Client: The site I want to cover on this target poses a mixed problem. Greasy helix side chains, phenylalanines and isoleucines among them, lie beside a scatter of lysines, so a binder has to bury oil and answer positive charge on the same small face. The target is the OTU domain-containing protein from Puccinia sorghi, and the starting binder is a 75-residue minibinder.
Target sequence: MIPPIHIPKFHKFAIEQGALIKQLPEFIKLHVKMVIDVKADGHCRYRVVAHALGRGEESYMEIRKQLHAEINKQREFYCKENTFAKIDQTLASIYPTPSEPVGTKHWMSMPSMGEAMANAFESPVFYFSPSHSQSCFPHFCWPKESPAIYIVFLPKTHHFVYLMIMKGPYEFPTPRYLNNWEKSANKEALGPNYTPQTSRRPTIERNVTFNKPQISDHVIYASNFNLCENDKIS
Starting binder: NDDVDIIIEHMRRNAVRRARDLLKEAGIKDHDKVIKKVQESVEDIIEDKDIENIEAAFDKIEDAVEDIVEEEAAQ

Co-folded model of the target and the binder:
Amino acid sequence: MIPPIHIPKFHKFAIEQGALIKQLPEFIKLHVKMVIDVKADGHCRYRVVAHALGRGEESYMEIRKQLHAEINKQREFYCKENTFAKIDQTLASIYPTPSEPVGTKHWMSMPSMGEAMANAFESPVFYFSPSHSQSCFPHFCWPKESPAIYIVFLPKTHHFVYLMIMKGPYEFPTPRYLNNWEKSANKEALGPNYTPQTSRRPTIERNVTFNKPQISDHVIYASNFNLCENDKIS
Amino acid sequence: NDDVDIIIEHMRRNAVRRARDLLKEAGIKDHDKVIKKVQESVEDIIEDKDIENIEAAFDKIEDAVEDIVEEEAAQ
Repeated sequence: MIPPIHIPKFHKFAIEQGALIKQLPEFIKLHVKMVIDVKADGHCRYRVVAHALGRGEESYMEIRKQLHAEINKQREFYCKENTFAKIDQTLASIYPTPSEPVGTKHWMSMPSMGEAMANAFESPVFYFSPSHSQSCFPHFCWPKESPAIYIVFLPKTHHFVYLMIMKGPYEFPTPRYLNNWEKSANKEALGPNYTPQTSRRPTIERNVTFNKPQISDHVIYASNFNLCENDKIS
Repeated sequence: NDDVDIIIEHMRRNAVRRARDLLKEAGIKDHDKVIKKVQESVEDIIEDKDIENIEAAFDKIEDAVEDIVEEEAAQ
């Protein structure tokens, strides 16, 4: 039957999107408009955030600098909450300075990085992967009206991508947030109508029940995320 | 080509899901007529050779779904 031949630009993009869509966790596919890819290098997590914030993926070093500044600014908070096992090694991994010794490459799992990102950019961070998904909300302010940050880990290629979400209903599948967020967030972050156990932000579902992540094996999960970071920092 | 088929089916499913959500919000109980119109519109859009990229195709689909549901709600 068919024709020719040359693939129009639309068909080329359709092939690329099809390859990305098939890798998504099944429970989010119907909520995703399209996948936004970034350069697959050790900066891919930060490229995704830069893209999600409308800055373009090449702004990834600004993202790293801002995240480093956030963790230093709120150092007492992150130490009290034990967000990072070794906070100074984490800081060096995110944005090393010439005066710091080359330390052990300790890099954080996405749950910990997601919390710092939510604080630094004052926006919700929704992280998805086949083995673990998590919502992270700002601790120190009500979220900005800017778009939430949607990050997906694609394990077959060890790569992070951004999601463009379907316009529409209030029921995007929002993973559960960390249990201690309500106890750690300040009054501004909880909002004026907060009540324990039932509070919801107008634009964010906090207790999505239709597809919760399994309690993942943290060791396997952590090693899967280390590969992108290690290739580019040093 | 499996990857082309995947994204096309993704567009079809997204459009139908969006239409059902809007119909529920409008209180319309008979979805079948609207869903048929949506499916026909999606096929027309997918076949439109003037569309430059996948994002433009999604935008046209979103607009068509909203228009079709609004037309039904006005009856």

Consultant: One caution first: the structures are computed, and every shift in binding discussed here is a prediction, not a measurement. In the starting model, binder helices 1 and 3 do most of the work. Ile6 and Ile54 cover greasy target residues such as Ile21 and Phe10, while binder acids pair with target Lys22, Lys33 and Lys167. That design is the first reference.

Client: Take arginine 18 to phenylalanine, in helix 1, together with glutamate 47 to asparagine, in helix 2. What do they replace, and what follows?

Consultant: Arg18 lies against target Lys167, and Glu47 has no steady contact with the target. The double mutant is expected to be a stronger binder, so it becomes the reference. Phe18 now covers Met166, Lys167 and Gly168, while Asn47 still touches nothing. A likely reason is that an uncharged ring suits this patch better than a positive charge beside a lysine.

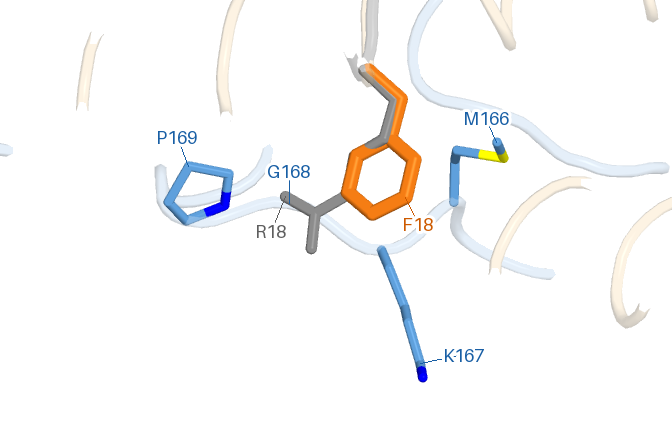
Arginine 18 to phenylalanine near target Met166, Lys167, Gly168 and Pro169, with the old side chain gray, the new one orange, the target's residues blue, and the old binder laid onto the new pose. Only one of the repeated predictions is pictured each time, with dashes for its possible hydrogen bonds; the text goes by what most predictions agree on, which may be fewer bonds.

Client: Next door, arginine 17 to phenylalanine, paired with phenylalanine 58 to methionine in helix 3?

Consultant: Arg17 packs on target Leu30 and His31 and hydrogen-bonds to the backbone of Leu30. Phe58 rests on Lys33 and Met166. Together the mutations are predicted to improve binding, and both are carried into the new reference. Phe17 keeps the packing on Leu30 and His31 without the hydrogen bond, and Met58 keeps both of its neighbors. The ring may suit Leu30 better than a charged chain does, though the pair can't be separated.

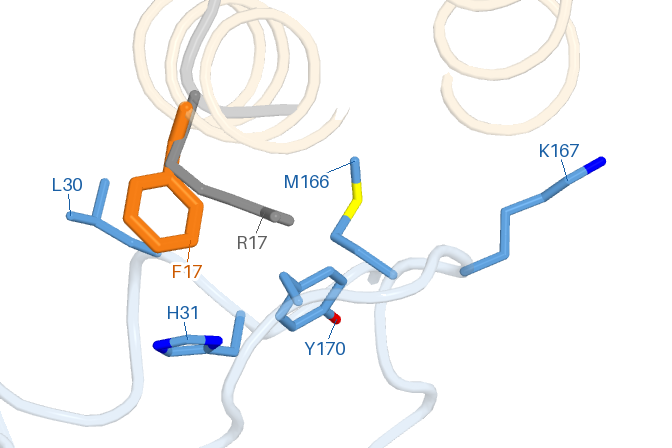
Arginine 17 to phenylalanine, drawn with target Leu30, His31, Met166, Lys167 and Tyr170.

Client: Could helix 1 take histidine 10 to isoleucine, along with phenylalanine 18 to glutamine?

Consultant: In the reference, His10 packs on target Ile21 and Val32, and its side chain hydrogen-bonds to the backbone of Val32 and Lys33. Phe18 covers Met166, Lys167 and Gly168. This mutant is expected to hurt binding badly, and the reference stands. The model finds no trustworthy placement for it, so there are no new contacts to read. Isoleucine can't replace the side-chain hydrogen bonds, and glutamine gives up the aromatic ring; either loss could matter.

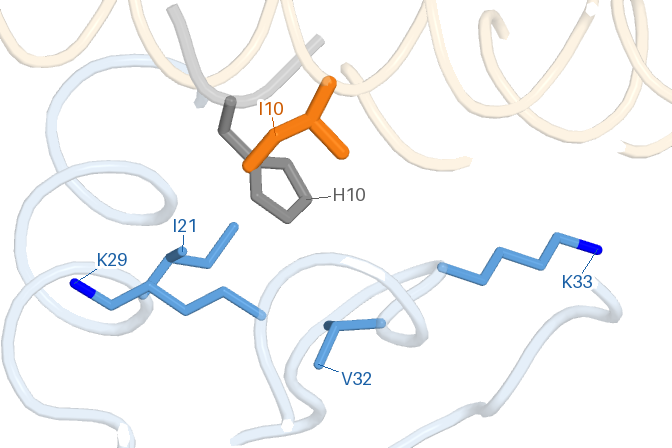
Histidine 10 to isoleucine, with target Ile21, Lys29, Val32 and Lys33.

Client: What about aspartate 21 to serine, near the end of helix 1, with isoleucine 54 to glutamate in helix 3?

Consultant: Asp21 packs on target Pro169 and hydrogen-bonds to the backbone of Tyr170, while Ile54 sits among Phe10, Ala14, Gln17 and Met34. The pair is expected to be a weaker binder, so neither mutation is kept. Ser21 only grazes Tyr170, and Glu54 touches Phe13 and Gln17 but leaves Phe10, Ala14 and Met34. A charged group is probably a poor fit in that greasy pocket, though the loss at position 21 may contribute.

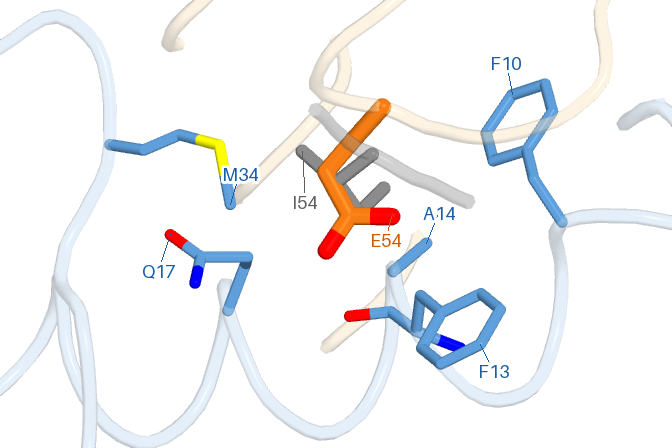
Isoleucine 54 to glutamate, beside target Phe10, Phe13, Ala14, Gln17 and Met34.

Client: Back to position 10, then: histidine 10 to glutamine, with aspartate 48 to arginine in a loop. Glutamine can at least hydrogen-bond.

Consultant: It can, and His10 does so now, to the backbone of target Val32 and Lys33. Asp48 has no steady contact. Even so, binding is predicted to be severely impaired, and the reference is unchanged. Gln10 still packs on Ile21 and bonds to the backbone of Lys29 and Val32, Arg48 touches nothing, and binder Ile51 leaves Phe10. Those contacts don't account for so large a drop.

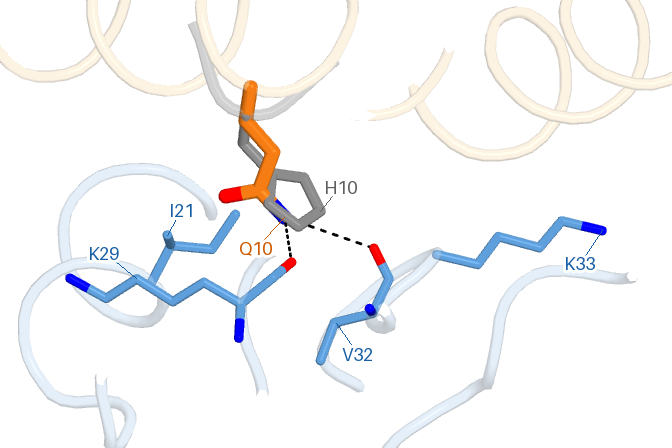
Histidine 10 to glutamine, with target Ile21, Lys29, Val32 and Lys33 drawn.

Client: Now isoleucine 51 to glutamate, in a loop, and methionine 58 to proline, in helix 3?

Consultant: Ile51 packs on target Phe10, and Met58 on Lys33 and Met166. This mutant is expected to bind about as well as the reference, which therefore stays in place. The binder shifts on the target: Glu51 still meets Phe10, Pro58 keeps Lys33 but not Met166, and binder Glu55 gains Phe13 while Ile6 loses Ile21. Gains and losses may roughly cancel, but the contacts don't settle it.

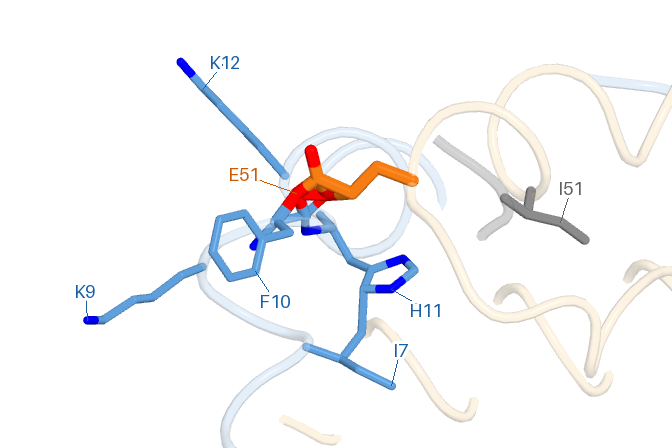
Isoleucine 51 to glutamate, near target Ile7, Lys9, Phe10, His11 and Lys12.

Client: Suppose isoleucine 7 becomes histidine, in helix 1, and glutamate 62 becomes aspartate, in helix 3. The second keeps the charge.

Consultant: Ile7 packs on target Ala14 and Gln17. Glu62 does more: it packs on Lys33 and Lys167, forms a salt bridge with Lys33 and hydrogen-bonds to the backbone of Lys167. The mutant is predicted to be a far weaker binder and is set aside. His7 touches the same two residues, whereas Asp62 keeps the Lys33 salt bridge but loses Lys167. The shorter acid may simply not reach both, though histidine could share the blame.

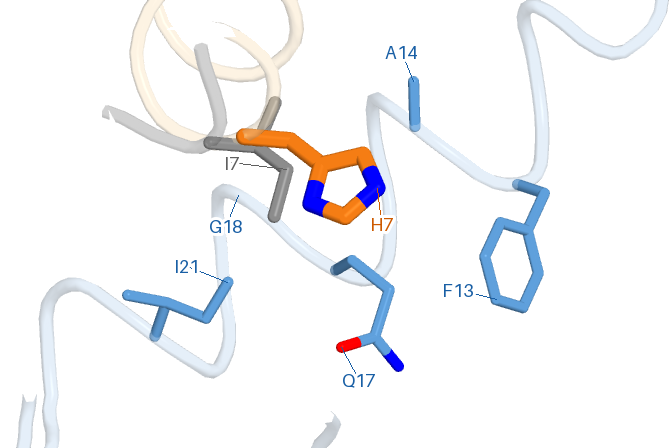
Isoleucine 7 to histidine, shown with target Phe13, Ala14, Gln17, Gly18 and Ile21.

Client: Can we see position 10 by itself, with histidine 10 to aspartate and nothing else?

Consultant: Yes, and the same contacts are at stake: packing on target Ile21 and Val32, and hydrogen bonds to the backbone of Val32 and Lys33. This lone mutation is expected to hurt binding severely, so His10 remains in the reference. No reliable pose emerges to show what Asp10 would touch. A negative charge next to Ile21 and Val32 is a plausible cause.

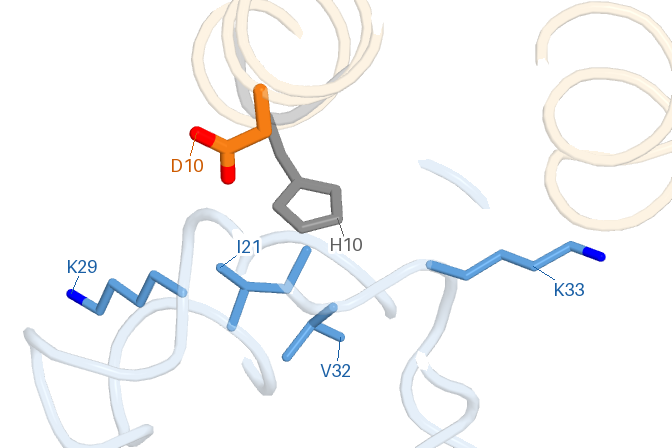
Histidine 10 to aspartate, facing target Ile21, Lys29, Val32 and Lys33.

Client: In helix 3, how about aspartate 59 to asparagine with glutamate 62 to phenylalanine?

Consultant: Both old residues are acids that form salt bridges with target Lys33, and Glu62 also reaches Lys167. Removing the two charges is predicted to impair binding greatly, and the reference holds. The modelled complex loses its definite arrangement, so no new contacts can be named. The likely reason is that Lys33 is left without its acidic partners, but the two positions can't be told apart here.

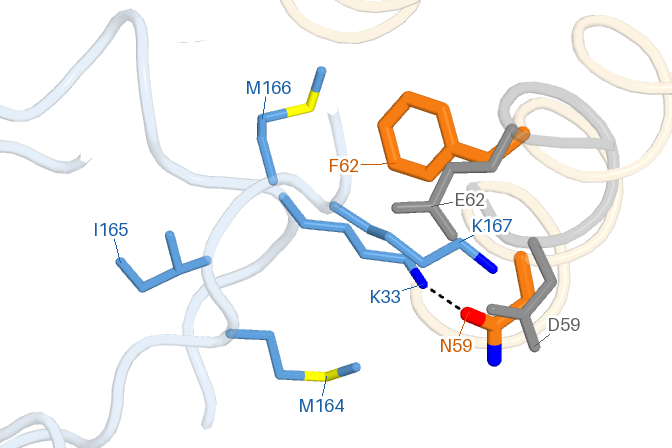
Glutamate 62 to phenylalanine and aspartate 59 to asparagine, with target Lys33, Met164, Ile165, Met166 and Lys167.

Client: And glutamate 52 to phenylalanine, in a loop, with glutamate 62 to arginine?

Consultant: Glu52 only brushes target Lys9, Phe10 and Phe13; Glu62 holds Lys33 and Lys167 as before. The mutant is expected to be a much weaker binder, and neither change is adopted. Again the prediction offers no dependable pose. Arginine at 62 would set a positive charge near two lysines, a probable source of repulsion, although Phe52 hasn't been tested apart from it.

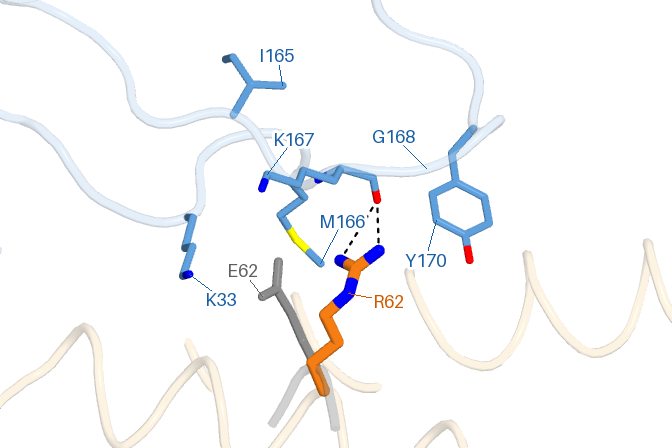
Glutamate 62 to arginine, with target Lys33, Ile165, Met166, Lys167, Gly168 and Tyr170.

Client: Further along helix 3, glutamate 66 to alanine, alone?

Consultant: Glu66 packs on target Lys167 and forms a salt bridge with it. Taking that away is predicted to impair binding, plainly though not drastically, so Glu66 stays in the reference. Ala66 has no steady contact, and binder Asp63 also loses its salt bridge with Lys167. Less negative charge facing that lysine is the simplest explanation.

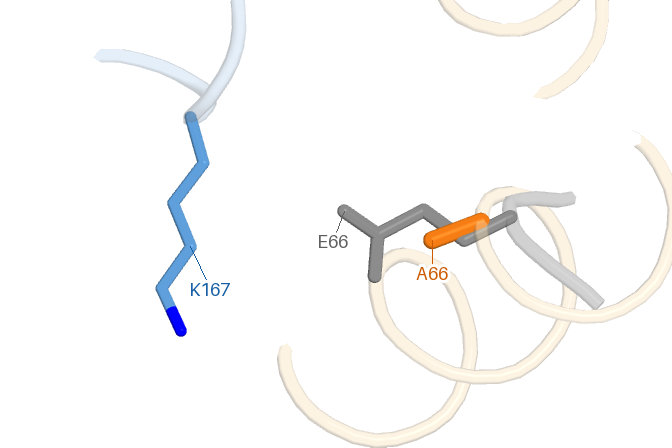
Glutamate 66 to alanine, beside target Lys167.

Client: At the start of the binder, asparagine 1 to isoleucine, with isoleucine 6 to tyrosine in helix 1?

Consultant: Asn1 packs on target Ile15, and Ile6 on Gly18, Ile21 and Lys22. With both mutations the design is expected to be a weaker binder, and the reference doesn't change. Ile1 finds no steady partner. Tyr6 keeps Ile21 and Lys22 and gains a hydrogen bond to Lys29, but loses Gly18. The bulkier ring may fit less well there, though the change at position 1 clouds the reading.

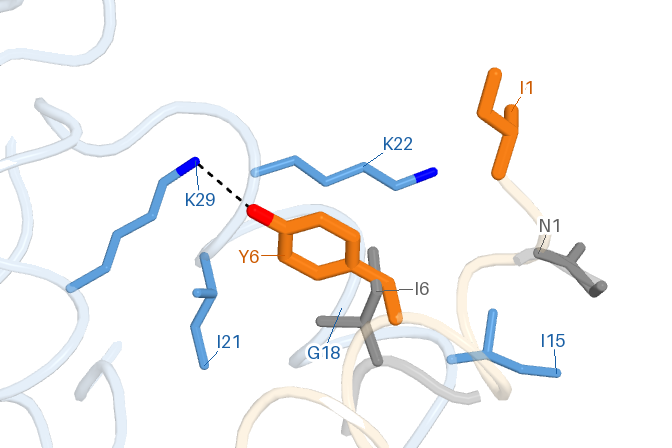
Isoleucine 6 to tyrosine and asparagine 1 to isoleucine, near target Ile15, Gly18, Ile21, Lys22 and Lys29.

Client: Then aspartate 3 to glycine, in helix 1, with isoleucine 46 to leucine in helix 2?

Consultant: Asp3 packs on target Ile15, Gly18 and Ala19 and forms a salt bridge with Lys22; Ile46 barely meets Pro8 and Phe10. Binding is predicted to suffer heavily, and both mutations are dropped. Gly3 makes only faint contact with Ala14, Ile15 and Gly18, while the backbone of residue 46 bonds to that of target His6. Losing the acid opposite Lys22 is the likelier cause, but not an isolated one.

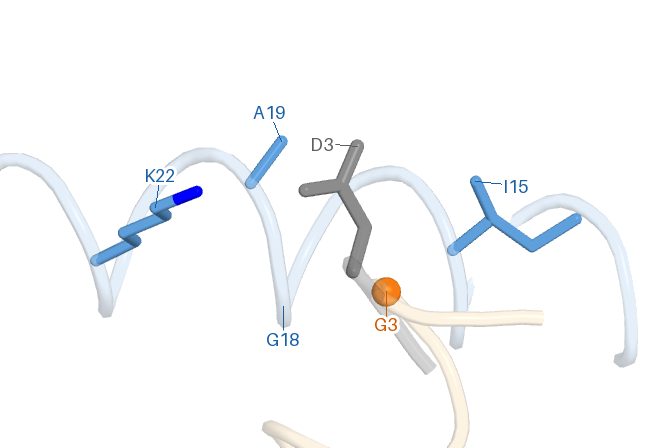
Aspartate 3 to glycine, with target Ile15, Gly18, Ala19 and Lys22.

Client: Asparagine 14 to serine, by itself, in the middle of helix 1?

Consultant: Asn14 looks busy: it packs on target Leu30 and Met166, and its side chain hydrogen-bonds to the backbone of Lys29, Leu30 and Val32. The mutation is nonetheless expected to help, and Ser14 joins the reference. Serine just grazes Leu30 and Met166 and makes none of those hydrogen bonds. The contacts don't explain the gain; they only suggest that the asparagine's bonds are dispensable.

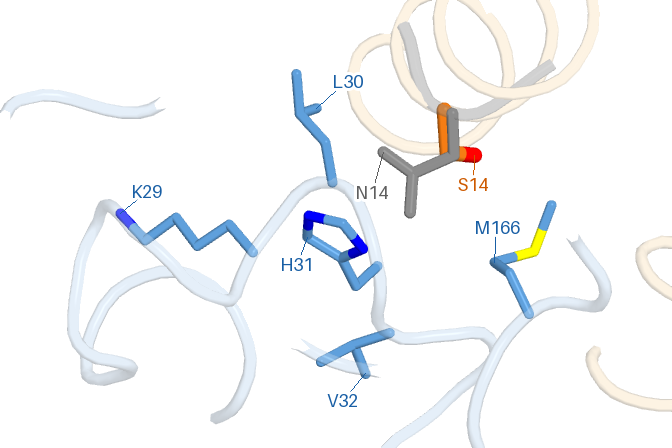
Asparagine 14 to serine, among target Lys29, Leu30, His31, Val32 and Met166.

Client: Returning to the acids of helix 3: aspartate 59 to phenylalanine with glutamate 62 to aspartate?

Consultant: Asp59 and Glu62 both pair with target Lys33, and Glu62 also packs on Met166 and Lys167 and bonds to the latter's backbone. This mutant is predicted to be a far weaker binder, leaving the reference as it is. No convincing pose remains from which to read contacts. Position 59 loses its charge and position 62 its length, so Lys33 and Lys167 are probably served less well.

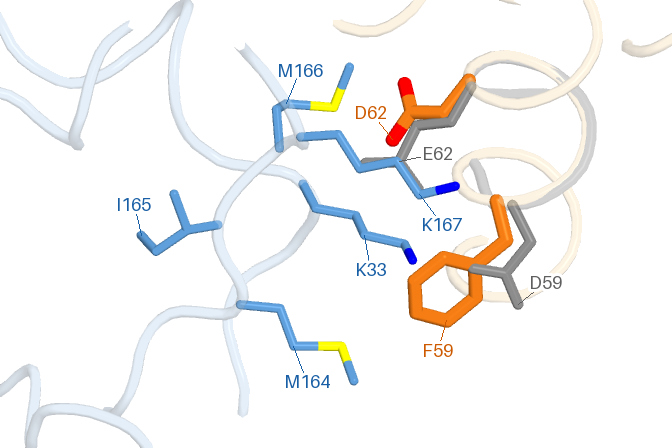
Glutamate 62 to aspartate and aspartate 59 to phenylalanine, laid onto the earlier design's pose, with target Lys33, Met164, Ile165, Met166 and Lys167.

Client: What if isoleucine 6 becomes aspartate, to court Lys22, and isoleucine 7 becomes phenylalanine?

Consultant: Ile6 packs on target Gly18, Ile21 and Lys22, and Ile7 on Ala14 and Gln17. The combination is expected to hurt binding, and the reference keeps both isoleucines. Asp6 does form a salt bridge with Lys22 but gives up its packing on Gly18 and Ile21, while Phe7 holds its two neighbors and adds Ile21. The new charge may not repay the lost greasy contact, though Phe7 could also be at fault.

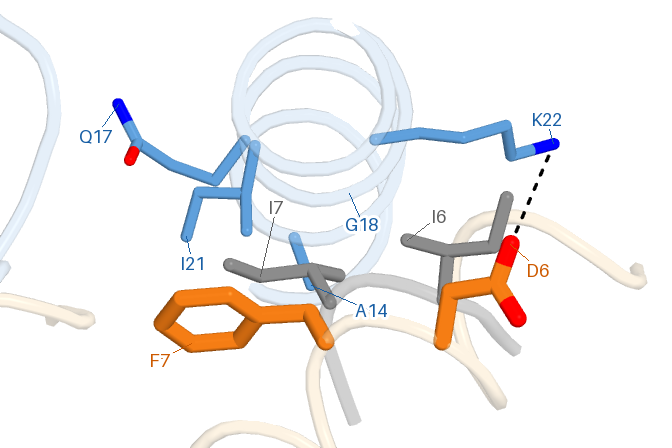
Isoleucine 7 to phenylalanine and isoleucine 6 to aspartate, with target Ala14, Gln17, Gly18, Ile21 and Lys22.

Client: Would position 54 accept something small: isoleucine 54 to alanine, with lysine 49 to arginine in the loop before it?

Consultant: Ile54 packs on target Phe10, Ala14 and Gln17, and Lys49 on His6. The pair is predicted to impair binding, so neither mutation is kept. Ala54 touches Phe10 and Phe13 but loses Ala14 and Gln17, and Arg49 barely meets Lys9. Alanine probably fills too little of the greasy pocket, with the caveat that position 49 changes too.

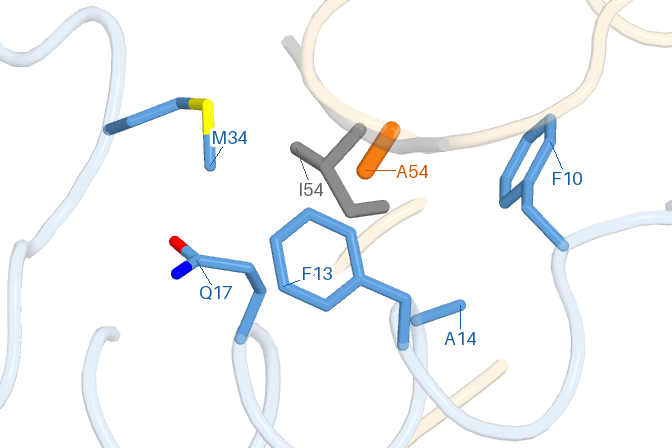
Isoleucine 54 to alanine, set among target Phe10, Phe13, Ala14, Gln17 and Met34.

Client: And isoleucine 7 to serine, with glutamate 25 to valine at the far end of helix 1?

Consultant: Ile7 packs on target Ala14 and Gln17, and Glu25 on Pro169. This double mutant is expected to be a stronger binder, and it replaces the reference. Ser7 keeps only Ala14, Val25 has no steady contact, and His10 gains a hydrogen bond to the backbone of Lys29. Fewer direct contacts don't explain a gain, and neither mutation can claim it alone.

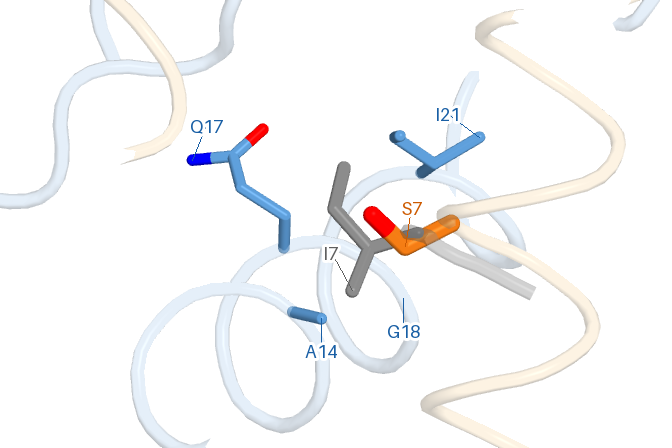
Isoleucine 7 to serine, with target Ala14, Gln17, Gly18 and Ile21.

Client: Where does that leave the design?

Consultant: This last reference is the best overall, and is predicted to be a far stronger binder than the starting design. It carries serine at 7 and 14, phenylalanine at 17 and 18, valine at 25, asparagine at 47 and methionine at 58.
Final binder: NDDVDISIEHMRRSAVFFARDLLKVAGIKDHDKVIKKVQESVEDIINDKDIENIEAAMDKIEDAVEDIVEEEAAQ

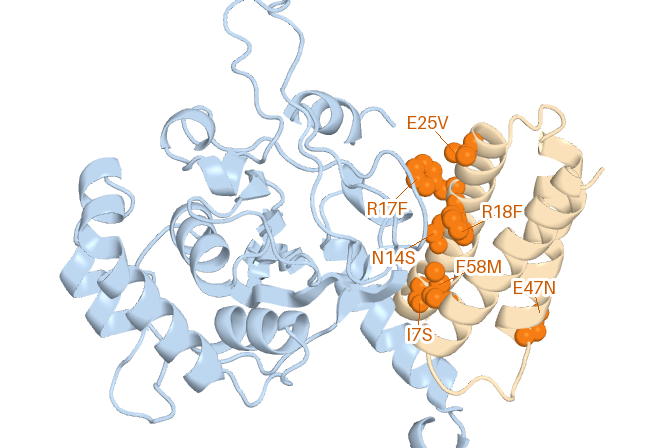
The whole final complex, with the target pale blue, the binder pale orange, and the side chains that differ from the start as orange spheres.

Client: So what does this target want from a binder?

Consultant: The predictions favor acids opposite the lysines: Asp3 for target Lys22, Asp59 and Glu62 for Lys33, and Glu62, Asp63 and Glu66 for Lys167. Only Glu66 is tested alone. At 62, the shorter aspartate, phenylalanine and arginine all accompany large predicted losses, always with a second mutation.

They also favor isoleucine at 6 and 54, against the greasy helix face. Tyrosine or aspartate at 6, and glutamate or alanine at 54, come with weaker predicted binding, again in pairs. Position 7, at the same face, is more tolerant: serine appears in an improved pair, histidine and phenylalanine in worse ones.

Keep His10. Aspartate alone is predicted to be very damaging, and isoleucine and glutamine fare as badly in company. Phenylalanine at 17 and 18 suits Leu30, His31 and the Met166 to Gly168 stretch, while serine at 14 is favored on its own, for reasons the contacts don't show.

What to avoid, then, is charge in the greasy pocket, positive charge facing the lysines, and trimming the acids that hold them. Counting contacts is not enough either, since two of the predicted gains come with fewer contacts at the mutated positions. Whether the final design binds at all remains unknown until it is measured.